# Side-chain swaps in a nanobody against a bacterial toxin

Target, a bacterial toxin: MEYFDWNEIKNSKLKREREIGFEQAVEAITSDNLIKVEKNPSKKYPNQHIYIININNYCYLVPFVKDDNKVFLKTIIPSRKATKKYIKNL

Starting nanobody, numbered sequentially along the chain: DVQLVESGGGLVQPGGSLRLSCAASGRTTDDLKMGWFRQAPGKEREFIGAIIVIVDVTYYALSEKGRFTISRDNSKNTLYLQMNSLRPEDTAVYYCAARRLSLERKERGYHYWGQGTLVTVSS

Structure prediction before any mutation:
């Protein structure tokens, strides 16, 4: 069984600053709100992937790493570019 | 564009185990989310769990209690459901389903479905 994990200090900061935490990201990943999964294009992070998710008609990038049965979510990044590409002909 | 065929159902005693298979054919690119559902007589269809194919990540319905395991054989385009410690209330038609992750897909839920395979748990 696989499960999602994250840094709790980071989660608390995300909730304070953006009112969006990793719990909401997991809900989106495990629903119709998962738009796409991409490999991170950055050469700094060659083994990292990115969930592209929809929360309230806005797209977020959720970089993650996977090790065996564990998915570790790194952060949640709002993306105007992804919103325009995947949601916005709104 | 994806065809799904379930197999492996049958009669099993309480406490037994059964492995269901779902053979996928057609456009089986890795941009799929694949899942298992079941429907008992007179009940609504129930989600069991799913796999996000491109990253091989599985997750299960909150009500699932760890008796079922989803796995996939990439070389055969086959999704499995391993069911252990079976109980009479697990009697249902089990369905394999798939959804393509897509920019322009507006329909919700899963759009490709198998015909189902019957599992009967009875002494």

All structures and binding outcomes described here were predicted by computation, and none was measured in an experiment.

## I54→L + R105→W

The first variant, I54→L + R105→W, was favored by the calculation over the starting design and became the running best. In the nanobody's CDR2, leucine lay against target V37 as isoleucine had. In CDR3, neither residue at 105 held a steady contact. Nanobody V55 gained contact with target V37, while nanobody K33 lost a hydrogen bond to the backbone of target I29. These shifts did not clearly explain the gain.

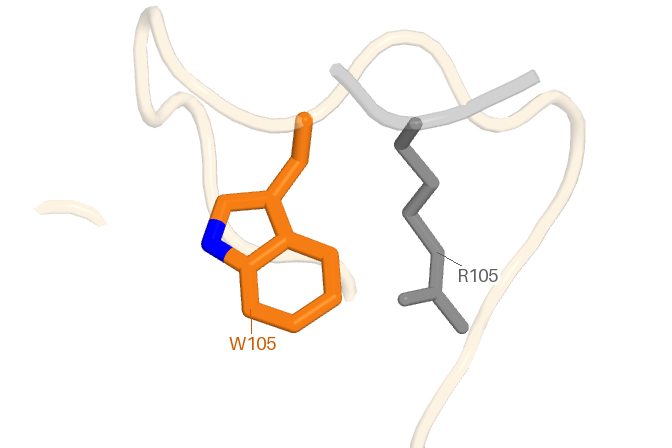
R105→W, with the old side chain gray and the new one orange; target residues, blue in other close-ups, are too distant to be drawn. Dashes in these pictures mark polar contacts in a single prediction; only those that persist from model to model count as bonds in the text.

## L103→P

L103→P in CDR3 was predicted to be advantageous and was carried forward. Leucine had made no lasting contact, whereas proline rested against target Y86, and nanobody K33 regained its bond to target I29. Proline restricts the backbone, so it may have steadied the loop beside the aromatic ring.

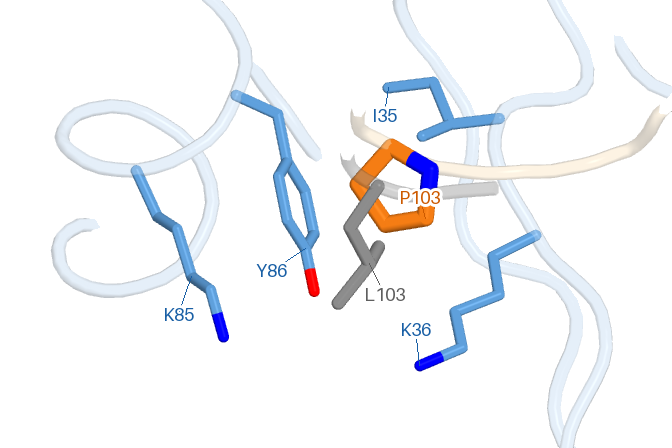
L103→P beside target I35, K36, K85 and Y86.

## V57→T + P103→L

V57→T + P103→L greatly underperformed the running best in silico and was dropped. No reliable binding pose emerged. V57 in CDR2 had nestled among target E2, F4, K66 and V71, and P103 had met target Y86. Because leucine at 103 had allowed a pose earlier, suspicion fell on threonine, which is shaped like valine but would bring a hydroxyl to a largely nonpolar contact.

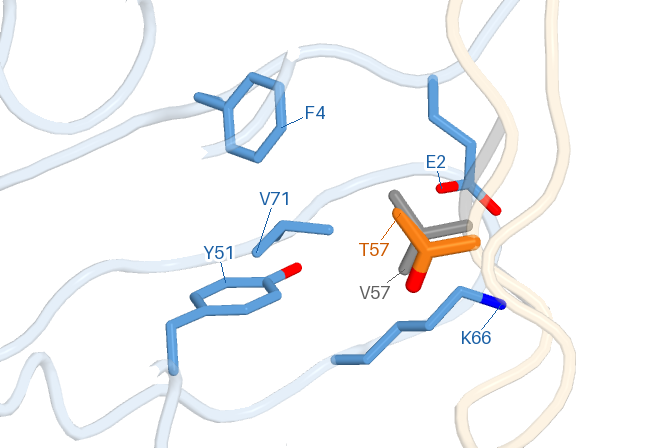
V57→T among target E2, F4, Y51, K66 and V71.

## V57→F + P103→Y + G109→A

The calculation strongly disfavored V57→F + P103→Y + G109→A, and could not place the variant with certainty. Each swap enlarged an interface residue: V57 by target F4 and V71, P103 by target Y86, and G109 in CDR3, whose backbone had hydrogen-bonded to target D32. Crowding was plausible but could not be traced to one swap.

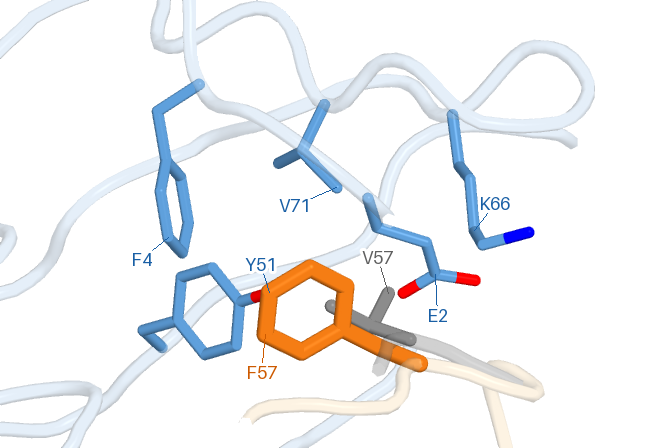
V57→F with target F4, K66 and V71 nearby.

## V55→Y + P103→Q

With V55→Y + P103→Q, the nanobody was predicted to bind far more weakly, and its position on the target became uncertain. V55 in CDR2 had fitted against target V37, H49 and F64, where tyrosine may have been too large. Glutamine also removed the proline ring beside target Y86, so either change could have contributed.

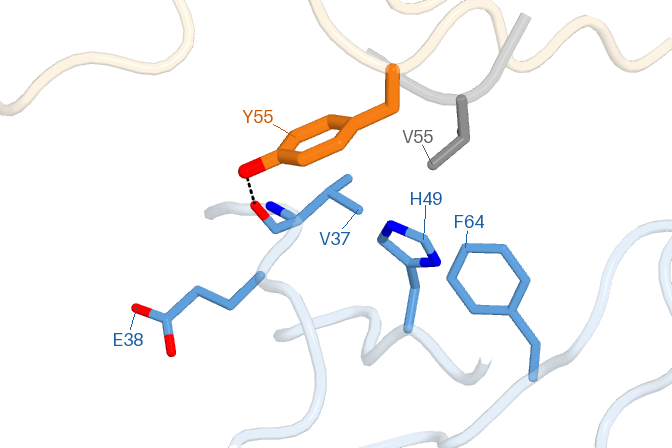
V55→Y near target V37, E38, H49 and F64.

## L101→G

The single CDR3 swap L101→G was predicted to be severely damaging. Leucine had leaned on target L34, and without it no dependable complex was obtained. Glycine offers no side chain to bury and makes a loop more flexible, both likely costs at a hydrophobic contact.

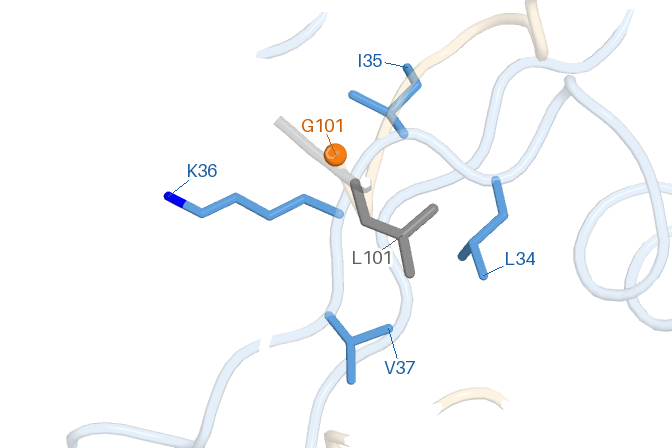
L101→G laid onto the earlier design's pose, with target L34, I35, K36 and V37.

## V57→T + T58→A

V57→T + T58→A was heavily disfavored by the calculation, again without a settled pose. T58 in CDR2 had only grazed target M1 and E2, whereas V57 had sat against target F4, V71 and their neighbors. A second poor result with T57 strengthened the inference that this site preferred a nonpolar side chain, although an effect of alanine could not be excluded.

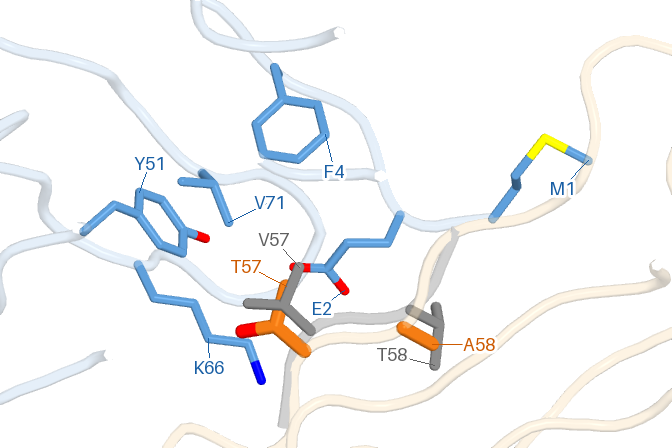
V57→T + T58→A with target M1, E2, F4, K66 and V71.

## K33→S + R108→N

In silico, K33→S + R108→N underperformed by a wide margin and yielded no trustworthy pose. K33 in CDR1 had hydrogen-bonded to the backbone of target I29 and S31, and R108 in CDR3 had formed a salt bridge with target D32. Both replacements were shorter and uncharged, and probably could not reproduce those interactions.

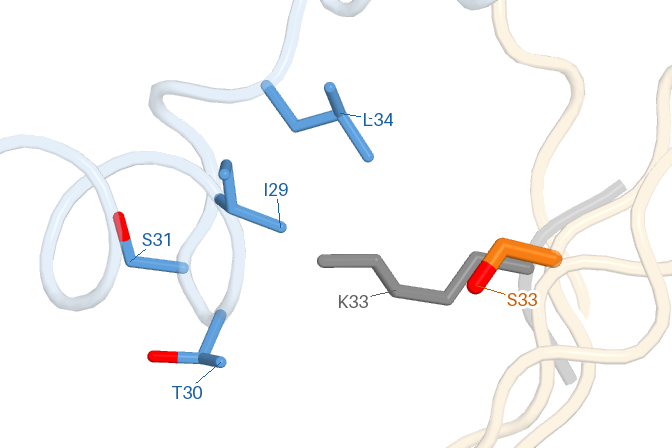
K33→S near target I29, T30, S31 and L34.

## D56→W + P103→L + G109→K

D56→W + P103→L + G109→K was predicted to be highly damaging, so the L103→P variant remained the running best. The backbones of nanobody D56 and G109 had hydrogen-bonded to target K66 and D32, respectively, and P103 had touched target Y86. Bulky side chains can disturb close backbone approaches, but without a credible new pose the cause stayed open.

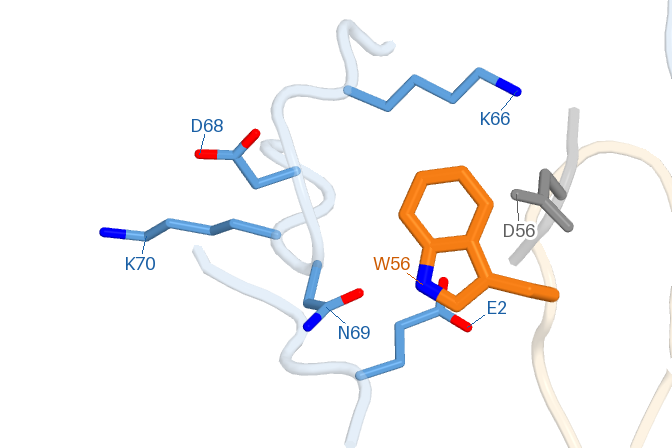
D56→W near target E2, K66, D68, N69 and K70.

## L54→Y + D56→H

The CDR2 pair L54→Y + D56→H outperformed the running best in silico and replaced it. Leucine had reached only target V37, while the larger tyrosine extended to E38 and H49 as well. Histidine merely brushed target K66, losing the backbone hydrogen bond. The broader contact of the tyrosine ring was the likelier benefit, though the swaps were not tested apart.

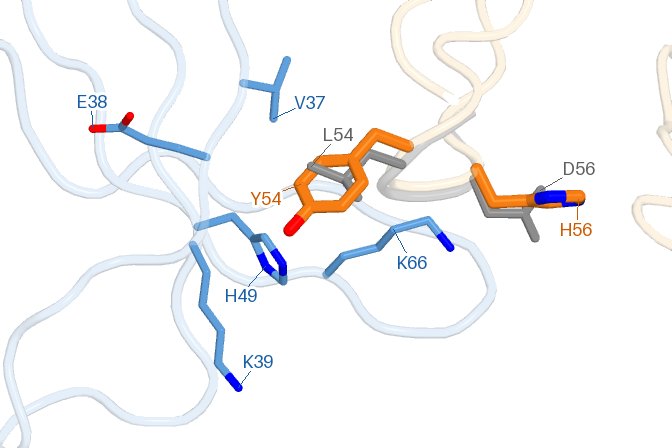
L54→Y + D56→H with target V37, E38, K39, H49 and K66.

## K33→R + Y54→M

Much weaker binding was predicted for K33→R + Y54→M. Arginine preserved the bonds to the backbone of target I29 and S31 and added contact with L34. Methionine kept target V37 but gave up E38 and H49, and nanobody V55 lost its own contact with V37. The reduced CDR2 packing offered an explanation, without clearing arginine.

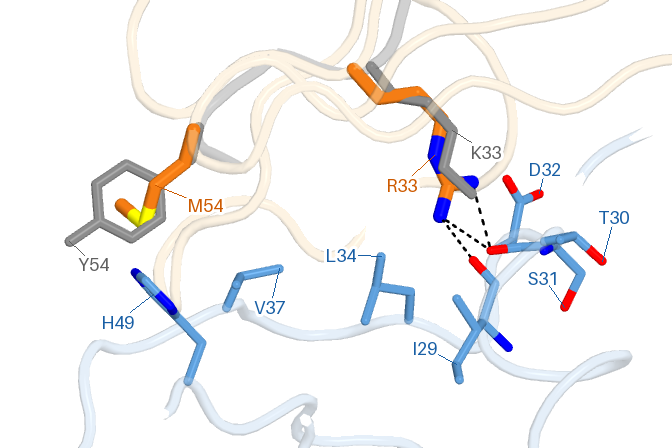
K33→R + Y54→M with target I29, S31, L34, V37 and H49.

## R99→H

R99→H in CDR3 was disfavored by the calculation. Arginine had formed a salt bridge with target D32, which histidine scarcely reached. Being shorter and mostly neutral, histidine was presumably a poorer partner for the carboxylate.

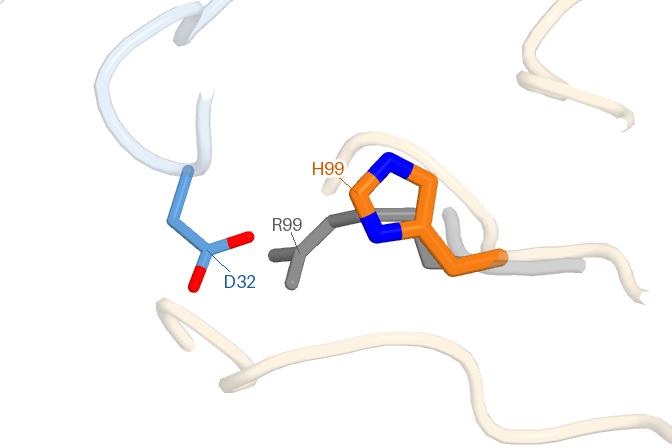
R99→H beside target D32.

## K33→L + I52→Y

The variant K33→L + I52→Y underperformed badly in silico, with no well-defined binding mode. Leucine could not donate the hydrogen bonds that lysine had made to target I29 and S31. In CDR2, tyrosine may have overfilled the space where I52 had met target L34. The two effects could not be separated.

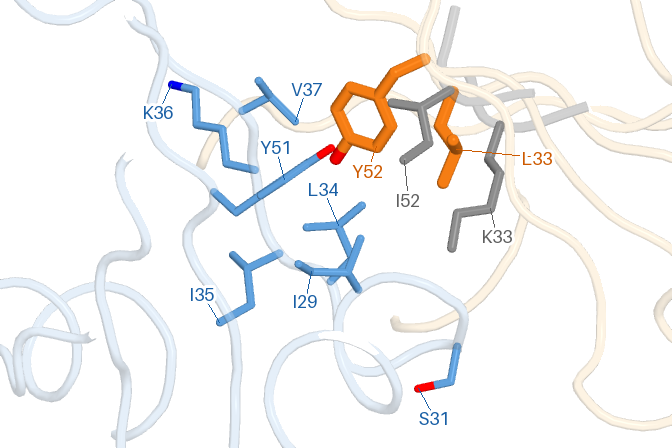
K33→L + I52→Y with target I29, S31, L34, V37 and Y51.

## E104→D + G109→N

E104→D + G109→N in CDR3 was predicted to be very damaging and left the pose unresolved. E104 had held no steady contact, while the G109 backbone had bonded to target D32. Every variant replacing this glycine fared poorly, suggesting a need for its small size or backbone freedom, but each also carried other swaps.

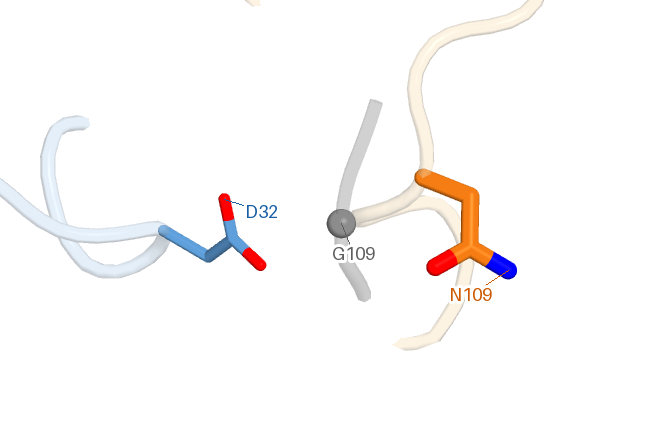
G109→N beside target D32.

## Y59→F

The calculation sharply disfavored Y59→F in CDR2, leaving the L54→Y + D56→H variant as the running best. Both rings lay against target T30, so the contacts did not explain the loss. The hydroxyl, the only chemical difference, appeared to matter even though no partner for it was identified.

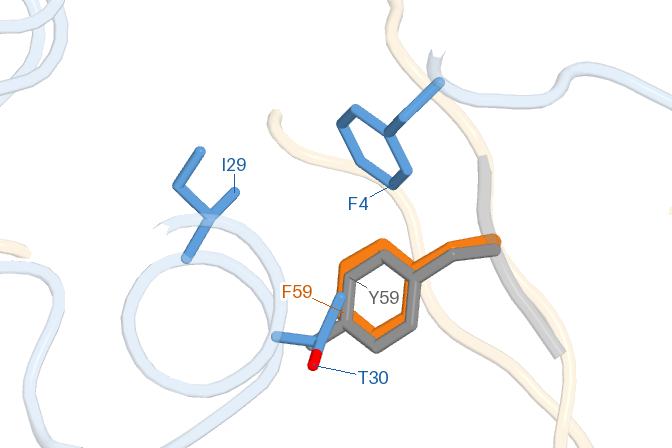
Y59→F near target F4, I29 and T30.

## H56→D + S102→G + P103→L

H56→D + S102→G + P103→L was predicted to bind more tightly and became the running best. D56 recovered its backbone hydrogen bond to target K66. In CDR3, serine had only skimmed target I35, whereas glycine formed a backbone-to-backbone hydrogen bond with it, and leucine retained proline's contact with target Y86.

Elsewhere, nanobody R99 and W105 gained packing against target D32 and Y86, respectively, and nanobody K106 bonded to the backbone of target I87. Glycine may have let the loop settle closer, which could explain why leucine, previously inferior to proline, now fitted. No swap could be credited alone.

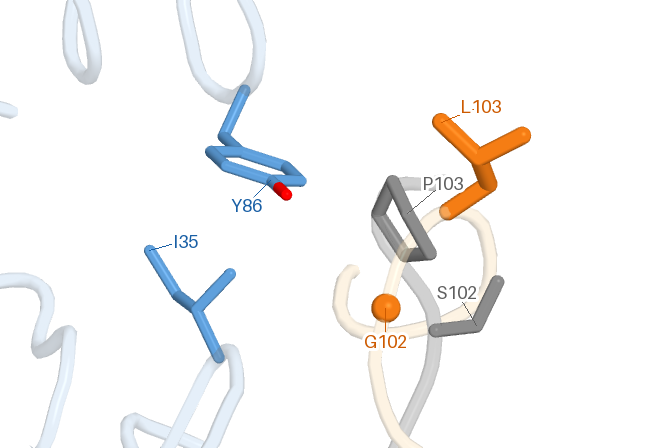
S102→G + P103→L with target I35 and Y86.

## W105→I

W105→I underperformed in silico and was not kept. Tryptophan, initially without a steady partner, by now lay against target I35, N54, Y86 and I87 and hydrogen-bonded to the Y86 backbone. Isoleucine made a backbone-to-backbone bond with Y86 but no longer packed against it. Nanobody K106 also lost its hold on target I87, and nanobody K33 its bond to target I29. The broad indole ring probably helped support the surrounding interface.

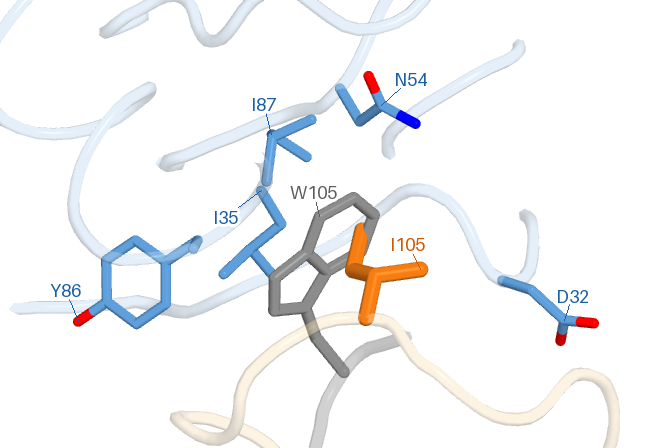
W105→I, with the old binder laid onto the new pose, among target D32, I35, N54, Y86 and I87.

## The final design and what the predictions favored

The best design overall was the H56→D + S102→G + P103→L variant, which far outperformed the start in silico. Its net changes were I54→Y + S102→G + R105→W.

Final sequence: DVQLVESGGGLVQPGGSLRLSCAASGRTTDDLKMGWFRQAPGKEREFIGAIIVYVDVTYYALSEKGRFTISRDNSKNTLYLQMNSLRPEDTAVYYCAARRLGLEWKERGYHYWGQGTLVTVSS

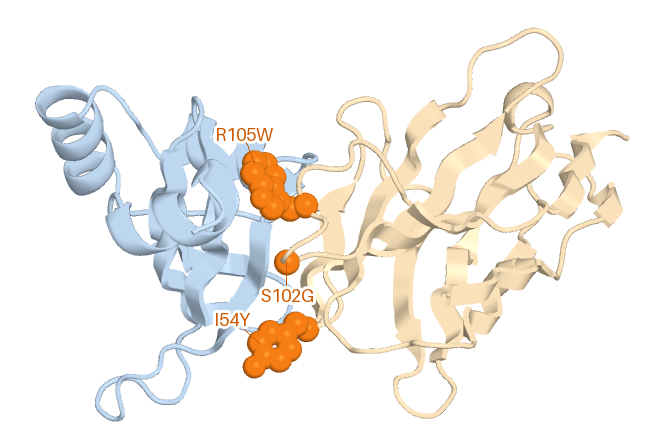
The final complex, with the target pale blue, the nanobody pale orange and side chains that differ from the start as orange spheres.

The predictions favored aliphatic nanobody side chains on the target's nonpolar patches: I52 and L101 at target L34, V55 at V37 and F64, and V57 at V71. Large aromatics suited broader surfaces, with Y54 spanning target V37, E38 and H49, and W105 covering I35, N54, Y86 and I87. At target T30, tyrosine was strongly preferred to phenylalanine in nanobody position 59.

The favored polar contacts came from long, basic nanobody residues: K33 and K106 reaching the target backbone, and R99 pairing with target D32. The nanobody's own backbone added hydrogen bonds at D56, G102 and G109, while position 103 accepted proline or leucine depending on context.

The predictions argued most directly against removing the L101 side chain or the Y59 hydroxyl, and against shrinking R99 or W105. Combined swaps also suggested avoiding polarity at 57, short or nonpolar residues at 33, aromatic bulk at 52, 55 or 57, and a side chain at 109.